# Side-chain edits in a minibinder against an Acinetobacter oxidoreductase domain

This site presents a mixed chemical problem. Exposed aromatic rings lie among acidic and basic side chains, spread over strands, loops and helices, so a binder has to cover nonpolar surface without burying polar groups that lack partners. The target was a pyridine nucleotide-disulphide oxidoreductase dimerisation domain-containing protein from Acinetobacter, and the binder was a 68-residue miniprotein. Every complex was modeled, and every binding outcome is a prediction drawn from those models.

Target sequence: MTIVGQSFQQLTQSKAEFVTGFVSYKNQGRAMVLGKNQGAVEVYIETATRKFLGSELFVESAEHMAHLLCWMISEGLSLDEILEKPFYHPTLEEGLRTAFKHARRQLE

Starting binder: NDNEEFAAGFSPEEKKQMKAMVARGRSPFRMNAERQKAKNGGKLSPGMSEEEYKEYMKEYDDVLKALQ

Backbone model:
């Protein structure tokens, strides 16, 4: 398991108000081509500010996705700013967009 | 099989941790959707169709089943 930013446990202990975006890599396009369509990712978005707070990743080759997510945290990006960024197609990182969209559905 | 392929490369402890992660995300997602339906006269929030909701719930359930 790879953790970026605040973990679910840290957010719960601090009594943060957040939603969880989810993606399964089972049907992620590039992952299927590579035979790496395994695992899942969750992203945590603060309800009031829509800021990206943290992520927990159970995926093969998580380090490259984690590197990108670390920069998003460091820049203090909001959900909306993240979804405006270009996600290169096809990549494993493209699957992260699905998790952020899933979070957005819960805040709409 | 699809369940073995999905979980391949994860230890029993990692599978347990992933199951816990996914399960704790599924419940608030469902509760929020039901709350919005009650508030909106039986309709989900704008931007999420009943078909989309069912697909999200199926994806949660498929992952949890694969980790059993």
């Amino acid at each position: 398991m790879t953790i970026v930013g605040q973990s679910f446990q840290q957010l719960t202990q601090s009594k943060a108000e957040f939603v969880t975006g989810f993606v399964s890599y089972k049907n992620q396009g590039r992952a299927m081509v590579l035979g790496k369509n395994q695992g899942a990712v969750e992203v945590y978005i603060e309800t009031a500010t829509r800021k990206f707070l943290g992520s927990e990743l159970f995926v093969e080759s998580a380090e490259h996705m984690a590197h990108l997510l670390c920069w998003m945290i460091s820049e203090g990006l909001s959900l909306d700013e993240i979804l405006e960024k270009p996600f290169y197609h096809p990549t494993l990182e493209e699957g992260l967009r699905t998790a952020f969209k899933h979070a957005r559905r819960q805040l709409e | 099989n699809d369940n073995e392929e999905f979980a391949a490369g994860f230890s029993p402890e990692e599978k347990k941790q992933m199951k816990a992660m996914v399960a704790r995300g599924r419940s608030p997602f469902r509760m929020n959707a039901e709350r919005q339906k009650a508030k909106n006269g039986g309709k989900l929030s704008p931007g999420m169709s009943e078909e989309e909701y069912k697909e999200y719930m199926k994806e949660y359930d498929d992952v949890l089943k694969a980790l059993q």

In the starting model, the binder's N-terminal loop lay along target Q38 and G39, helix 1 crossed the target's strands, and helix 2 reached target F22, H102 and R105. Each variant was made from the best design so far and compared with it. Residues belong to the binder unless marked as the target's.

## Helix 1 and its partners

The variant with R24I and Q36E, both in helix 1, ranked far worse and gave no reliable complex. R24 had rested against target F8, hydrogen-bonded to target Y44 and formed a salt bridge with target E56, whereas Q36 only grazed the target. Isoleucine cannot make those polar bonds, a plausible cost, although the edits were not separated.

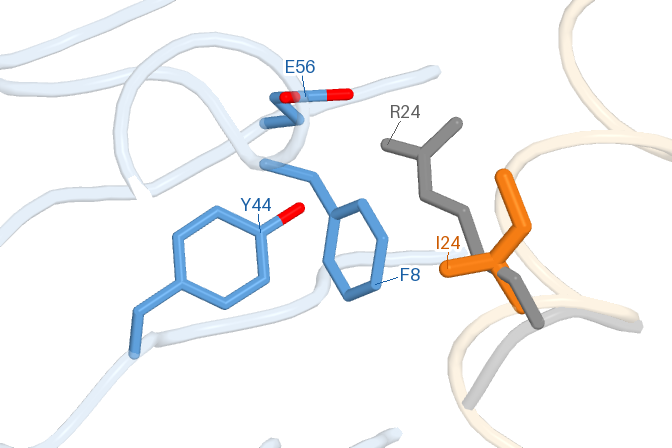
R24I beside target F8, Y44 and E56, with the old side chain gray, the new one orange and target residues blue. These views use one predicted model apiece and draw its polar contacts as dashes; the description keeps to bonds found in a majority of the models.

Pairing Q17E with R24H also brought a large predicted loss, with no dependable pose. Q17, in helix 1, had lain against target F58. The edits added an acid and replaced arginine with a shorter, mostly neutral ring, but without a pose neither could be blamed.

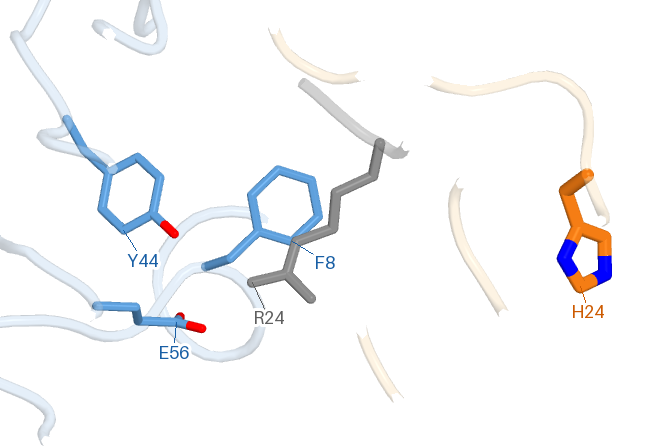
R24H near target F8, Y44 and E56, with the variant laid onto the earlier pose.

R24N with Y60F ranked far worse, and its placement was uncertain. Asparagine lacks the reach and charge of arginine, while phenylalanine removes the hydroxyl from a helix 2 ring that had contacted target F22 and H102. Either change may have mattered.

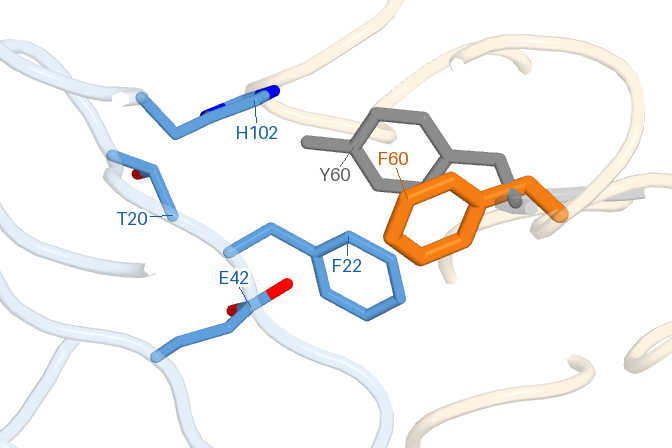
Y60F among target T20, F22, E42 and H102, with the variant laid onto the earlier pose.

N40R alone, in the loop after helix 1, produced a large predicted loss and no trustworthy complex. N40 had made no consistent contact with the target, so the contacts did not explain this result.

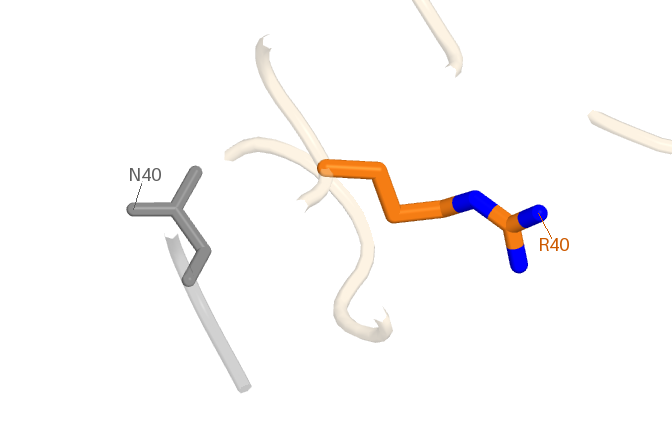
N40R with the variant laid onto the earlier pose and no target residue close enough to draw.

## The N-terminal loop and helix 1

F6H with R24Y ranked worse. F6 had covered target K26, Q38 and G39, but the more polar histidine made no lasting contact. Y24 still met target F8, without arginine's polar bonds. Hydrogen bonds from E5 to target Q38 and from N32 to target Q106 also disappeared, as did the contact of Y56 with target R105, suggesting a widely loosened interface.

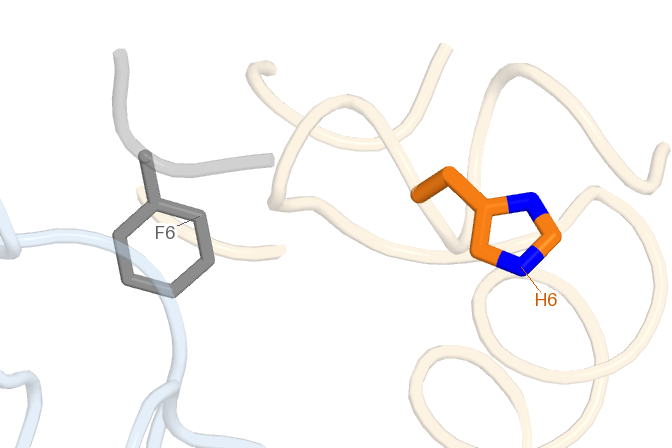
F6H with the old binder laid onto the new pose and no target residue close enough to draw.

Combining E5A and R24N gave a large predicted loss, and the binder could not be placed reliably. E5 had bonded to target Q38 through its backbone, which alanine retains. That made R24N the likelier cause, though it was never tested alone.

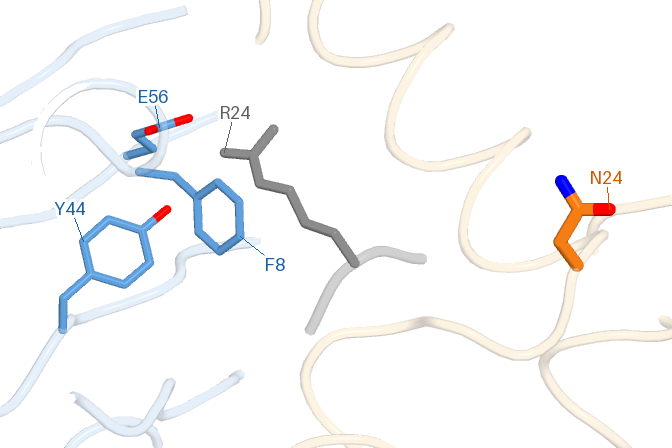
R24N near target F8, Y44 and E56, with the variant laid onto the earlier pose.

The single edit F29L in helix 1 ranked far worse, leaving no credible pose. F29 had sat against target H102 and Q106. Leucine is also hydrophobic, so the size or flat face of the ring was probably what suited this helical patch.

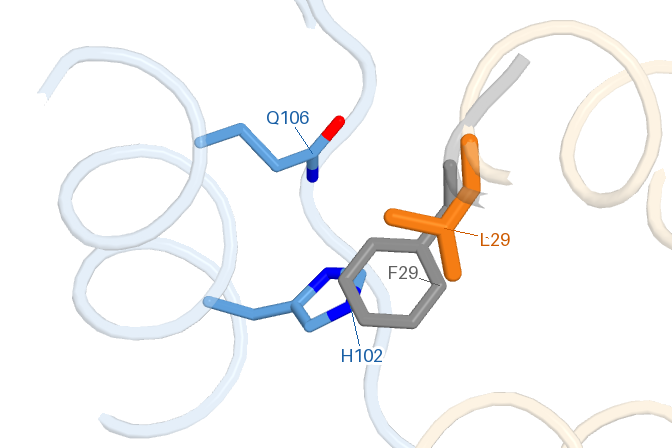
F29L beside target H102 and Q106.

D2S and E5D left the ranking about the same. S2 gave up a marginal contact with target K26, and D5 kept the backbone hydrogen bond to target Q38. Neither original side chain appeared important. The starting design remained the best design so far.

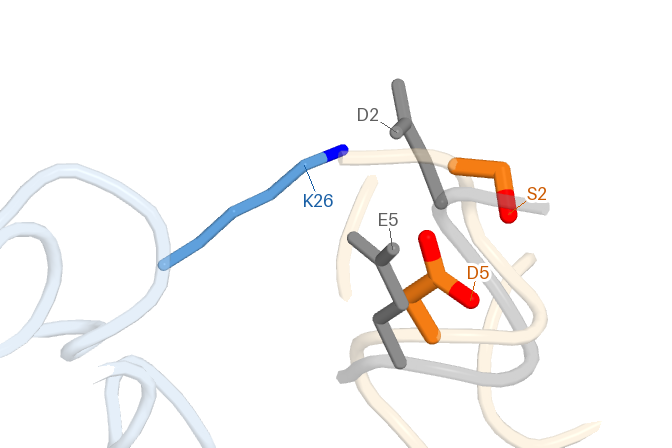
E5D and D2S, shown with target K26.

## Helix 2 and the neighboring core

E52Q with Y56D, both in helix 2, yielded a predicted gain and was carried forward. The salt bridge to target R105 moved from position 52 to the new D56, which also kept tyrosine's contact with target H102. Q52 stayed against target R105. Elsewhere, E59 gained a hydrogen bond to target S24, and the G47 backbone lost its bond to target R105. An acid may be better placed at 56, between the target's histidine and arginine, but neither edit was isolated.

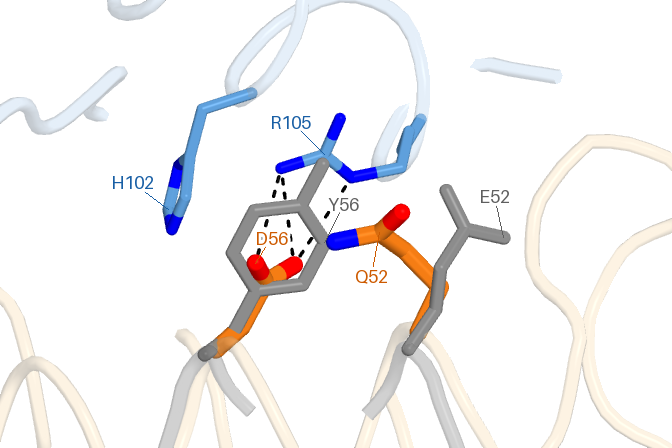
Y56D and E52Q beside target H102 and R105.

M18F with Y60F ranked far worse. F18, in helix 1, contacted target G39 and F58 as methionine had, but F60 kept only target F22 and lost target H102. The pose shifted, drawing F10 off target Q38 and G39 and moving F6 from target K26 toward target V59 and E60. A rigid ring may fit poorly where flexible methionine lay, or the tyrosine hydroxyl may have helped seat helix 2.

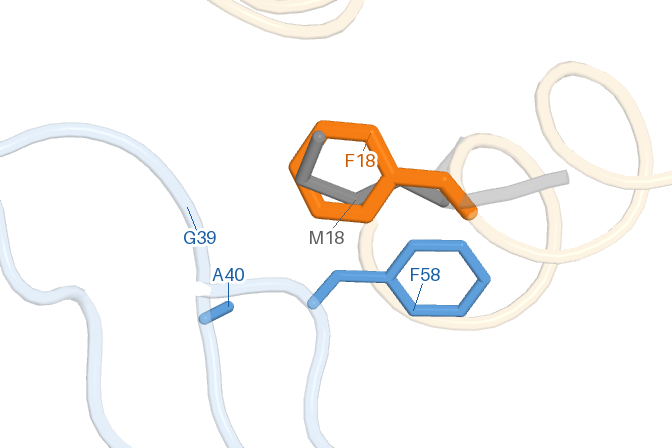
M18F near target G39, A40 and F58.

## Helix 1 and its flanking loops

P28N in helix 1 ranked better and joined the best design so far. Proline had made no regular contact, whereas asparagine touched target F8 and hydrogen-bonded to both the side chain and backbone of target T20. N32 gained a bond to the backbone of target F18, while E59 lost contact with target S24. An amide can both donate and accept hydrogen bonds, which likely suited the exposed strand backbone. Removing proline may also have steadied the helix.

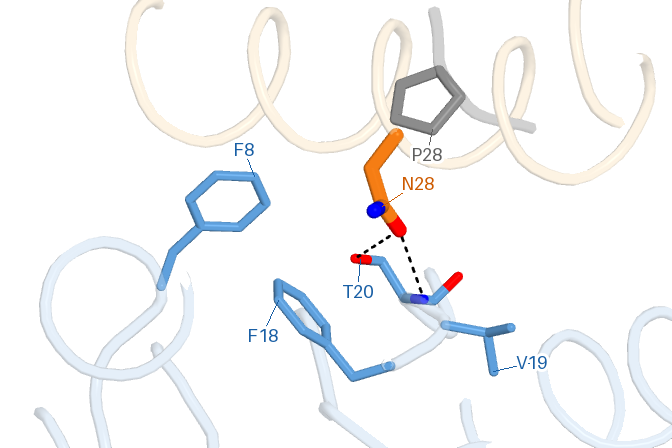
P28N beside target F8, F18, V19 and T20.

The loop edits G9Q and S45T made no clear difference to the ranking and were not kept. Q9 turned a glancing contact with target Q38 into a fuller one. T45 retained serine's hydrogen bond to the backbone of target R105 and also lay against target Q106, L107 and E108. The E5 bond to target Q38 was lost, which may have offset these additions.

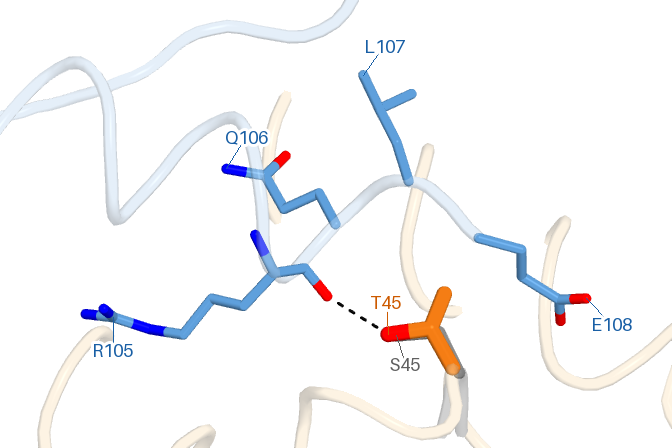
S45T beside target R105, Q106, L107 and E108.

Q17V ranked about the same and was set aside. Valine met target F58 as glutamine had, suggesting that this contact did not need an amide. New contacts elsewhere, including a salt bridge from R24 to target E42, brought no evident benefit.

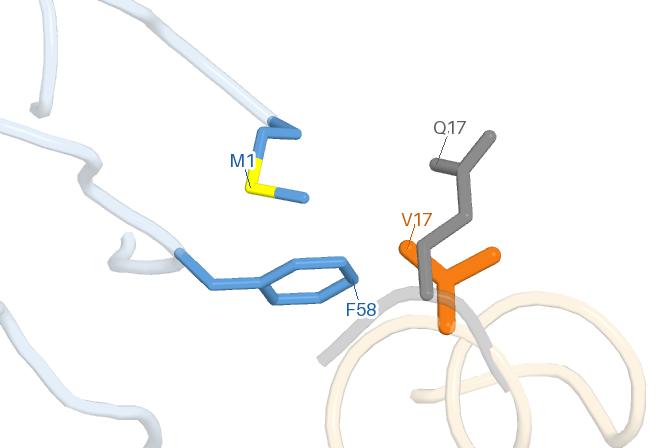
Q17V near target M1 and F58.

Q17E together with N40R gave a predicted gain, and both were retained. E17 still lay against target F58, R40 now brushed target E108, and S45 gained contact with target Q106. A weak attraction between R40 and the target's acid is possible, but these small changes hardly explained the result. Both edits had appeared in variants that ranked far worse, N40R by itself, so their effects seemed to depend on the surrounding sequence.

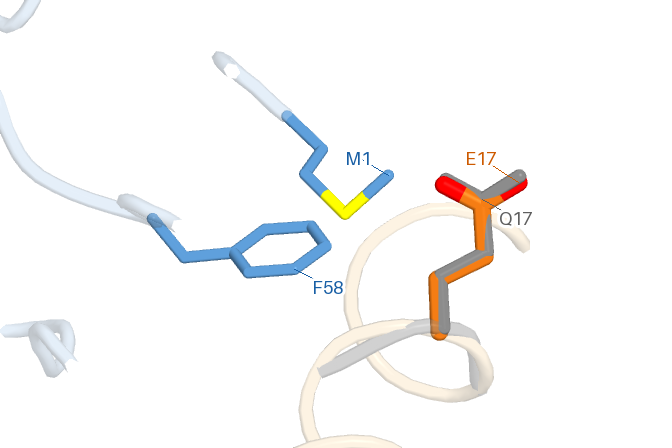
Q17E near target M1 and F58.

G9Q on its own left the ranking essentially unchanged and was dropped. Glutamine again reached target Q38, and N3 gained a hydrogen bond to target K26, while V63 lost contact with target F22. Extra contact from this part of the loop again did not translate into a predicted gain.

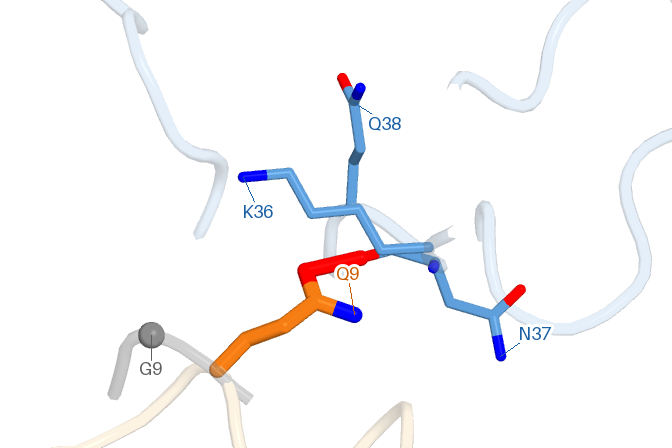
G9Q near target K36, N37 and Q38.

F6L with N32P ranked worse. L6 kept target K26 and formed a backbone hydrogen bond with target G39, but no longer covered target Q38 and G39 as the ring had. P32 lost asparagine's bond to the backbone of target F18 and its contact with target V19. Bonds from N28 and S45 to the target backbone also vanished. Proline has no hydrogen to donate and may have distorted helix 1, although F6L could share the cost.

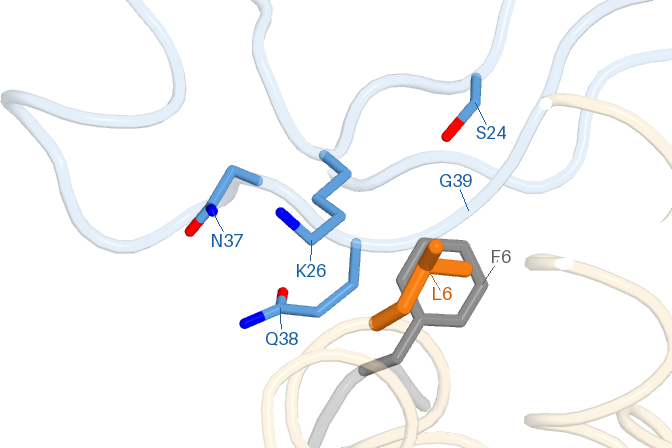
F6L among target S24, K26, N37, Q38 and G39.

R24H with R35K, both in helix 1, ranked about level with the best design so far and was not adopted. H24 stayed against target F8 but lost the salt bridge to target E56. K35 just reached target E17, where arginine had made no stable contact, and N28 gained a bond to the backbone of target F18. The salt bridge was therefore dispensable in this model, perhaps because the earlier gains now held the binder in place.

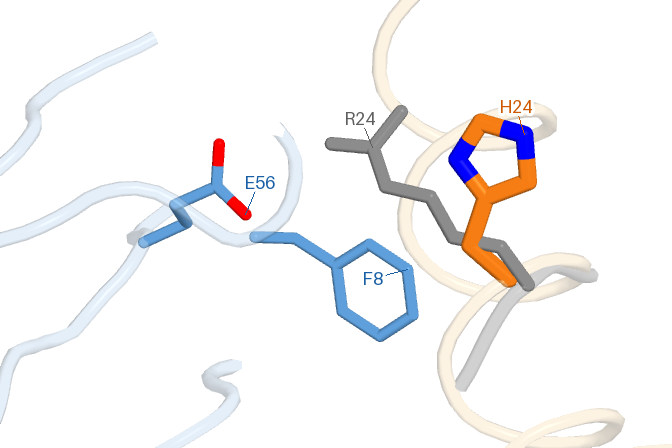
R24H beside target F8 and E56.

## The interface as a whole

The best design overall carried Q17E, P28N, N40R, E52Q and Y56D. It ranked far better than the start, and its interface was predicted with confidence.

Final binder: NDNEEFAAGFSPEEKKEMKAMVARGRSNFRMNAERQKAKRGGKLSPGMSEEQYKEDMKEYDDVLKALQ

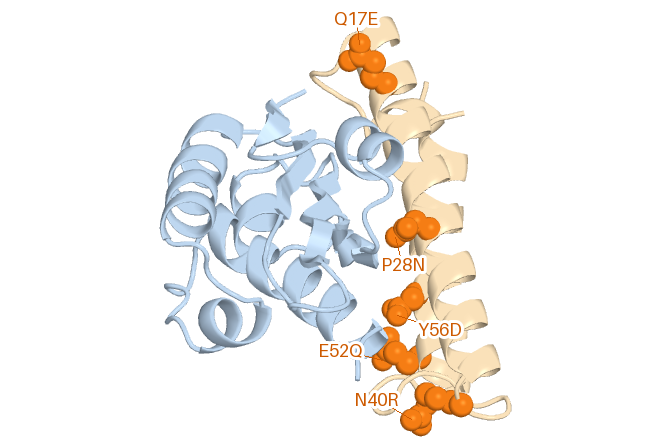
The final complex, with the target pale blue, the binder pale orange and side chains that differ from the start as orange spheres.

The predictions favor nonpolar cover over the target's sheet and adjoining loop: F6 and F10 at target Q38 and G39, M18 and M21 around target F58, and V22, Y60 and V63 at target F22. Of these, only positions 6, 18 and 60 were edited, always alongside another change. Along target F18 to T20, the models favor amides at 28 and 32 that bond to the backbone. At the target's helix, they favor an aromatic ring at 29 against target H102 and Q106, and an acid at 56 facing target R105 with glutamine at 52. Arginine at 24, between target F8 and E56, is the safer choice, though histidine was tolerated in the improved design.

The predictions argue against leucine at 29 and proline at 28. From paired edits only, they also caution against proline at 32, replacing the ring at 6, and phenylalanine at 18 or 60. Added contact at 9 and 45 offered no clear predicted benefit, and edits at 17 and 40 need to be judged in the sequence that will carry them.